Designing a nanobody against an archaeal 4-vinyl reductase domain protein

The target is a 4-vinyl reductase (4VR) domain-containing protein from a Thermoprotei archaeon: MSFTLNDAKAMLSTAHEMFKSAGKAFLYYLGLGLGKRKAEEVAICTRIRDPLEYAVLWAQSMGWGEFAIRRSIGKVYVLARNLFECFREEAEEVSPEPRSQIFRGFLAGFLSRIWGKDVKVVEIKCTAKGDECCEFEITPS

The binder starts as this nanobody: EVQLVESGGGLVQTGDSLRLSCAASGSSYDIGLMAWFRQAPGKQRELVARVDYNGDTEYADFAKVRFTISRDTAKQTVYLQMSSLRPEDTAVYYCAVSEALEDYWGQGTQVTVSS

Folding the sequences together gives this model.
């Protein structure tokens, strides 16, 4: 049995409606735990040559969104289209804040576990805020 | 720890070509980005060109026509082919890579272009 996209969306809706900022923290730590456990699974079975690429491709295979990685010296970014957490219905007002908690938590947890160092993931652009795509900055903590 | 070895620098004449190489070793993971920077006397270090794991490239404006970056992923080596060299290209050229959110820099190789 696996944790489905619909399960995540239901928890996201509940967290936003009932708990506001506390719900955001809950969803982030849910993602973090998922990422760490996925990294543990993979570490048993295979050697990962590019952990960041693996993580985004896995998330894409789960239907979470479409991802691309942009790298420069000192900066690593992930761009996302159709990220499930950041969907905004046509009549919905733009969000004042970025919405991704589960995905960015997943990246932080997966990469931290694989690389053995703390990783911070911040959503710096978000379609729920009206940006063209979501964009995440990935840095060491 | 990633270690970088640059080679191919030297003294050349205006109009000459030169090929720089940088070999990376000691990485635990595939290197996602490889790049060349340069620093002329009295100036700040500036990007020349970069190439990611997928082969996508980016060039500084001064380099777009005259320089070509490429990589050999199997050898973990990045190259900079410089053509039609000018005195203003005189600089120390640095190889740089990013692996697991850490940046690694070479020692630099001097390129001097005389008239």
């Amino acid at each position: 049995m696996s944790f489905t996209l619909n399960d995540a969306k239901a928890m996201l809706s509940t967290a936003h409606e009932m708990f506001k900022s506390a719900g955001k923290a809950f969803l982030y730590y849910l993602g973090l735990g998922l990422g760490k456990r996925k990294a543990e699974e993979v570490a048993i079975c295979t050697r990962i040559r590019d952990p960041l690429e693996y993580a985004v491709l896995w998330a894409q295979s789960m239907g979470w969104g479409e991802f691309a990685i942009r790298r420069s010296i000192g900066k690593v970014y992930v761009l996302a289209r159709n990220l499930f957490e950041c969907f905004r219905e046509e009549a919905e007002e733009v969000s004042p804040e970025p919405r991704s908690q589960i995905f960015r938590g997943f990246l932080a947890g997966f990469l931290s576990r694989i690389w053995g160092k703390d990783v911070k993931v911040v959503e710096i652009k978000c379609t729920a805020k009206g940006d063209e795509c979501c964009e995440f900055e990935i840095t060491p903590s | 720890e990633v270690q970088l070895v640059e080679s191919g620098g030297g003294l050349v004449q205006t109009g000459d070509s030169l090929r720089l190489s940088c070999a990376a070793s000691g990485s635990s993971y595939d290197i996602g980005l490889m790049a060349w920077f340069r620093q002329a006397p009295g100036k700040q270090r500036e990007l020349v060109a970069r190439v990611d794991y997928n082969g996508d490239t980016e060039y500084a404006d001064f380099a777009k026509v005259r320089f070509t970056i490429s990589r050999d992923t199997a050898k973990q080596t990045v190259y900079l082919q410089m053509s039609s060299l000018r005195p203003e290209d005189t600089a120390v050229y640095y190889c740089a890579v990013s692996e697991a959110l850490e940046d690694y820099w070479g020692q630099g190789t001097q390129v001097t272009v005389s008239s």

The site includes the target's R49 to E53, the strand and loop from R71 to V76, and a largely hydrophobic patch of I114, W115, V119 and I138 to P140, beside K117. Numbering is sequential along each chain, not by an antibody scheme. Every structure and outcome here is computed rather than measured. Each mutant is compared with the parent, the best design so far.

What happens with L33F and A96I? The binder's L33 rests against target residues R71 to I73, and its A96 against I73. Predicted binding is about the same. Both larger side chains keep the same partners, so the added bulk seems to gain nothing.

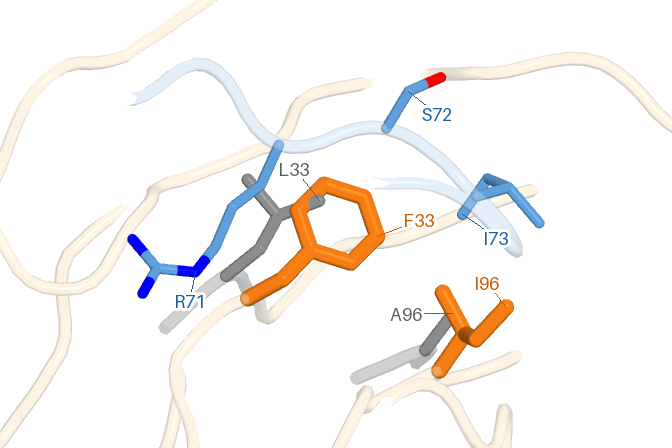
L33F and A96I beside target R71, S72 and I73, with old side chains gray, new ones orange and target residues blue. Here and below, any dashes link polar atoms that lie close in one sampled model; the text goes by what most predictions agree on, which may be fewer bonds.

What about R50E, a charge reversal in CDR2, where the arginine only grazes target R71 and S72? This mutant is predicted to bind better and becomes the parent. E50 grazes the same pair plus I73. Relief of repulsion with R71 is possible, but such faint contacts do not establish a reason.

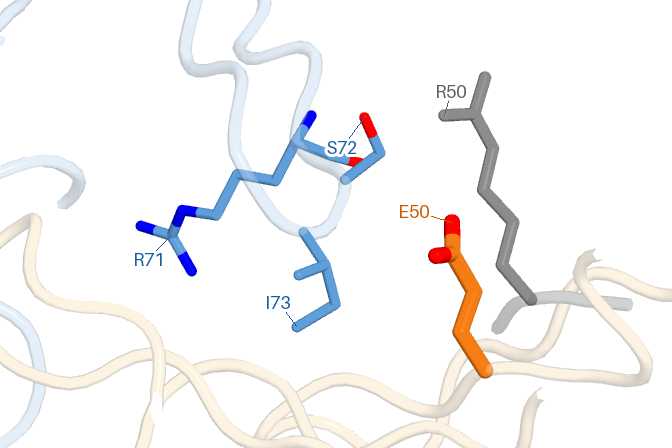
R50E beside target R71, S72 and I73.

How do L33G, N54H and E102L fare together? L33 packs against target S72 and I73, N54 has no lasting contact, and E102 forms a salt bridge with target K117. The model sees no real change. G33 and L102 only brush the target, H54 stays clear, and the binder's W105 loses its packing on I73. The lost contacts appear dispensable in this combination.

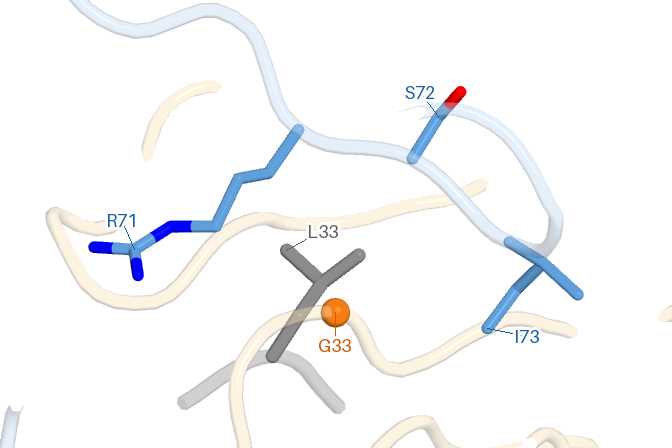
L33G beside target R71, S72 and I73.

What does D30I do in CDR1, where the aspartate lies against target R49? Expected binding holds level. I30 packs against target R49 and D50 and makes a backbone hydrogen bond with R49, suggesting that the position does not need a charge.

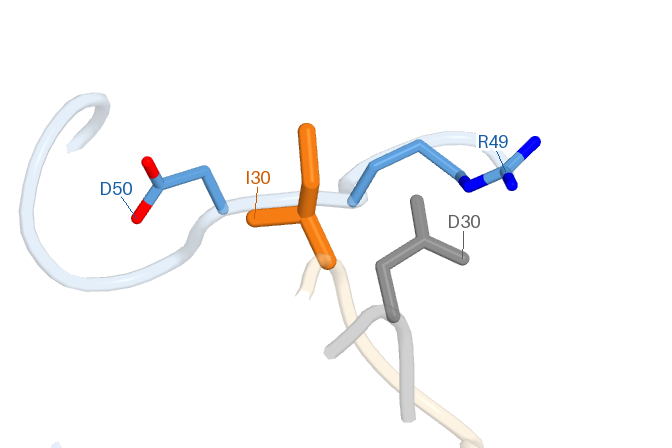
D30I beside target R49 and D50.

And A35T, at an alanine touching target I73? It is computed to be neutral. T35 keeps that contact, and the binder's Y53 now meets target D50. A slightly larger residue seems to fit, but the R50E design remains the parent.

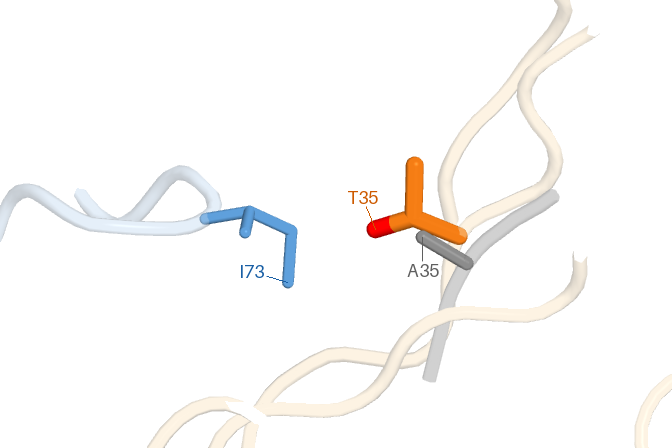
A35T beside target I73.

What follows from N54F with A100G? N54 is free of steady contacts, while A100 in CDR3 sits on target W115 and hydrogen bonds through its backbone to K117. The pair is predicted to diminish binding. F54 reaches target E53, but G100 loses the hydrogen bond and only skims V76 and W115. A more flexible CDR3 may be responsible, though neither mutation is isolated.

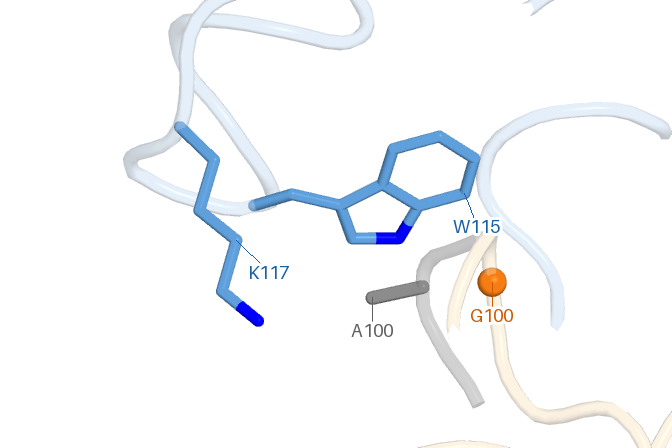
A100G beside target W115 and K117.

How does the interface respond to D30E and D103Y? D30 touches target R49, while D103 packs against target I73 and hydrogen bonds to the G74 backbone. By the model, this mutant is far less likely to bind, and it has no reliable placement. Tyrosine may be unable to replace the short aspartate against that loop, although D30E could contribute.

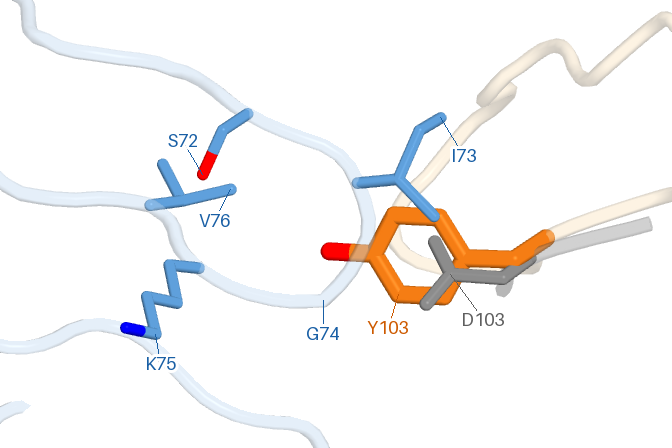
D103Y beside target residues S72 to V76.

What of Y29F, A100S and L101F? Y29 packs on target I114 and W115 and hydrogen bonds to the I114 backbone. A100 adjoins W115, and L101 nestles among target V76, W115, V119 and I138 to P140. The combination is computed to be strongly unfavorable, with no trustworthy pose. These modest changes remove a hydroxyl, add polarity and enlarge a packed residue, and any of them could matter.

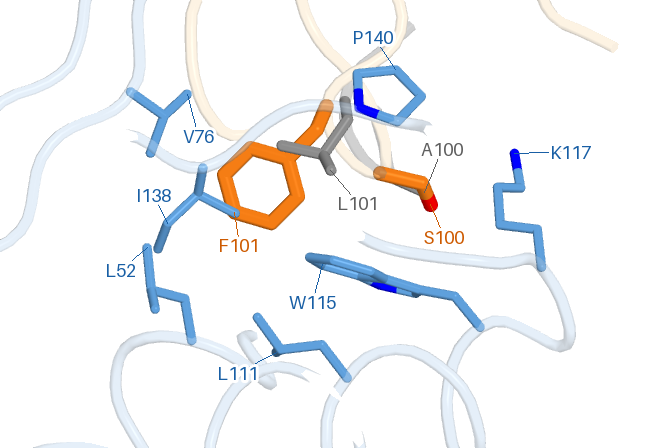
L101F and A100S among target L52, V76, L111, W115, K117, I138 and P140.

Where do G32E, L33F and D103L lead? G32 is just within reach of target R71, L33 lies on S72 and I73, and D103 holds the G74 backbone. Predicted binding is much worse, and the model cannot place the nanobody confidently. Since L33F was tolerated earlier, suspicion falls on crowding at 32 or on leucine's inability to form a side-chain hydrogen bond at 103.

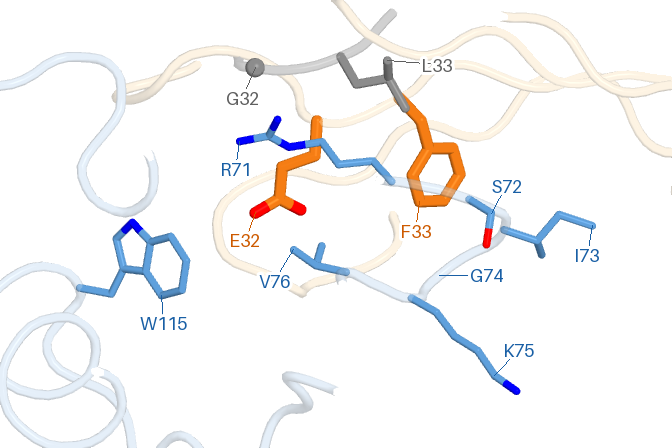
L33F and G32E with target residues R71 to V76 and W115.

What comes of Y29N, E50K and N54R? Y29 engages target I114 and W115, E50 grazes R71 to I73, and N54 has no steady partner. The mutant is expected to be a stronger binder and is the new parent. N29 keeps only a faint touch on W115, but K50 hydrogen bonds to the R71 backbone and R54 forms a salt bridge with target E53. The binder's D30 also pairs with target R47, and its Y53 packs on target D50. These gains plausibly outweigh the lost tyrosine. With both charges now accepted at binder position 50, simple repulsion looks a poor explanation for the R50E result.

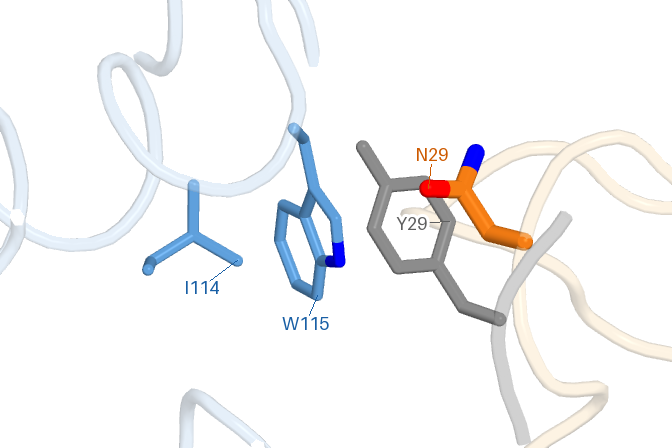
Y29N beside target I114 and W115.

How about S98Y with D103W? S98 lightly touches target I73, and D103 still contacts I73 and G74. This is predicted to diminish binding sharply, leaving no dependable pose. Two aromatic side chains may be too much beside this loop, and the aspartate's hydrogen bond is again given up.

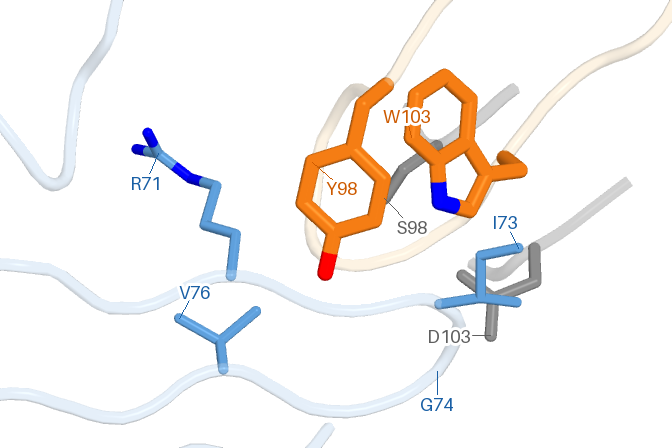
D103W and S98Y with target R71, I73, G74 and V76.

What is the effect of D30M and Y53A? The binder's D30 has its salt bridge to target R47, and its Y53 packs on target R49 and D50 and hydrogen bonds to E53. The pair is computed to be favorable and is carried forward. M30 spreads across target R49, P51, I114 and W115, while A53 retains D50. The binder's R54 gains packing on target E53, and its framework T73 meets R49. Methionine may refill the hydrophobic surface vacated by Y29, but the smaller residue at 53 could help too.

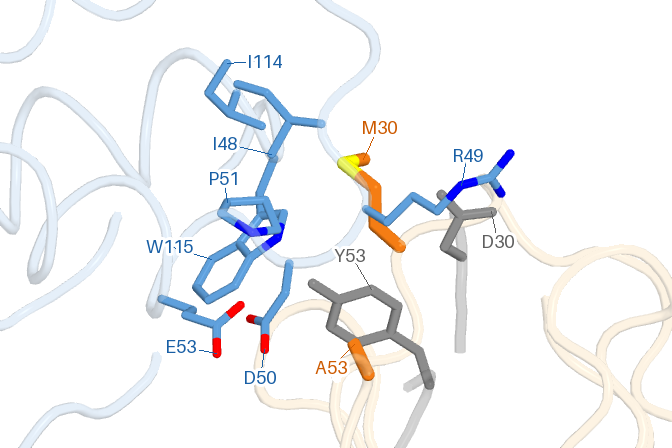
D30M and Y53A among target residues I48 to P51, E53, I114 and W115.

What does A100L do alone, at the alanine against target W115 and K117? The mutant is expected to be a much weaker binder, and no convincing complex emerges. There is probably too little room for leucine.

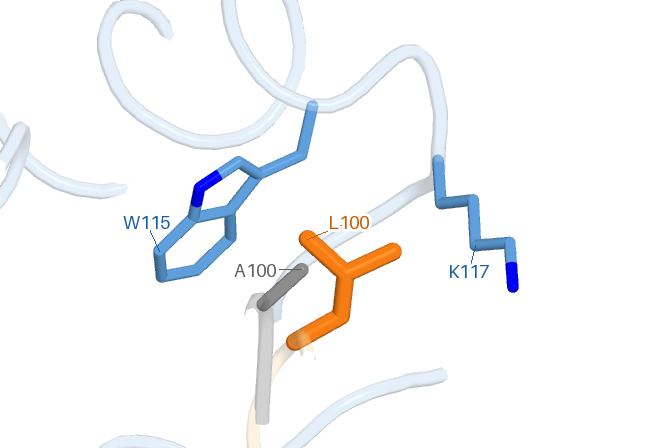
A100L beside target W115 and K117.

And L101R, at the leucine surrounded by target V76, W115, V119 and I138 to P140? It is predicted to bind far worse, with its placement uncertain. A long, charged side chain is probably costly to bury in this hydrophobic pocket.

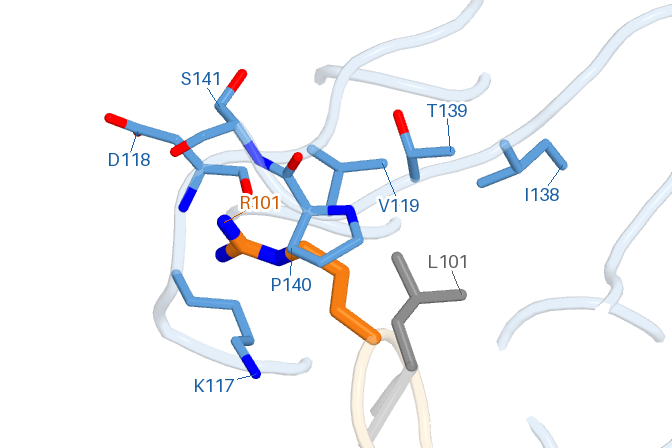
L101R laid onto the parent's pose, beside target residues K117 to V119 and I138 to S141.

What happens with I31R, A35E and V97A? I31 brushes target R49, while A35 and V97 brush target I73. The set is computed to be highly unfavorable. E35 packs on S72 and I73 and hydrogen bonds to the I73 backbone, and A97 stays marginal. However, R31 brings positive charge near R49, and the binder's M30 loses R49, P51 and I114. Repulsion may displace CDR1, though the three mutations are not separated.

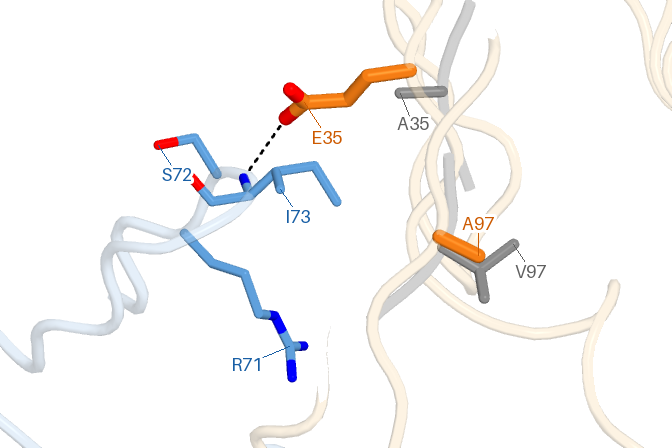
A35E and V97A beside target R71, S72 and I73.

The best design overall carries Y29N, D30M, R50K, Y53A and N54R. It is predicted to bind far better than the start, with moderate confidence in its interface: EVQLVESGGGLVQTGDSLRLSCAASGSSNMIGLMAWFRQAPGKQRELVAKVDARGDTEYADFAKVRFTISRDTAKQTVYLQMSSLRPEDTAVYYCAVSEALEDYWGQGTQVTVSS

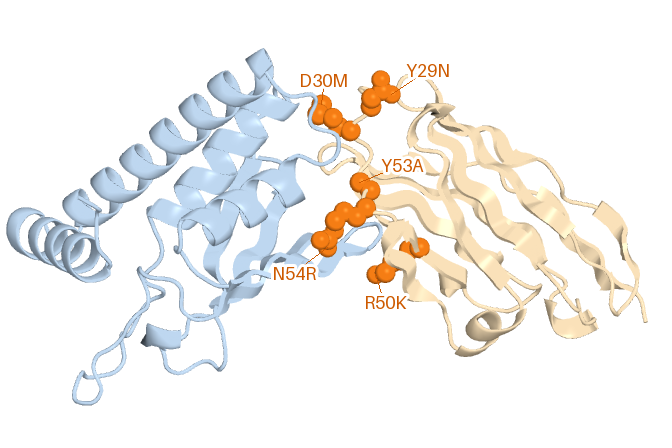
The final complex, with the target pale blue, the binder pale orange and side chains that differ from the start as orange spheres.

The predictions favor a binder that preserves its CDR3 core: a small alanine at 100 against target W115, leucine at 101 in the hydrophobic pocket, and aspartate at 103 by the G74 backbone. The evidence for 103 comes only from combined mutations. Target I73 is cradled by the binder's F37, A96, D103 and W105, while binder positions 33 and 102 appear more forgiving.

Around that core, the favored combinations place methionine at 30 over target P51, I114 and W115, lysine at 50 by the R71 backbone, a small residue at 53, and arginine at 54 opposite target E53. The predictions argue against bulk at 100 and charge at 101 and, less directly, against large hydrophobic residues at 103 and positive charge at 31 near target R49.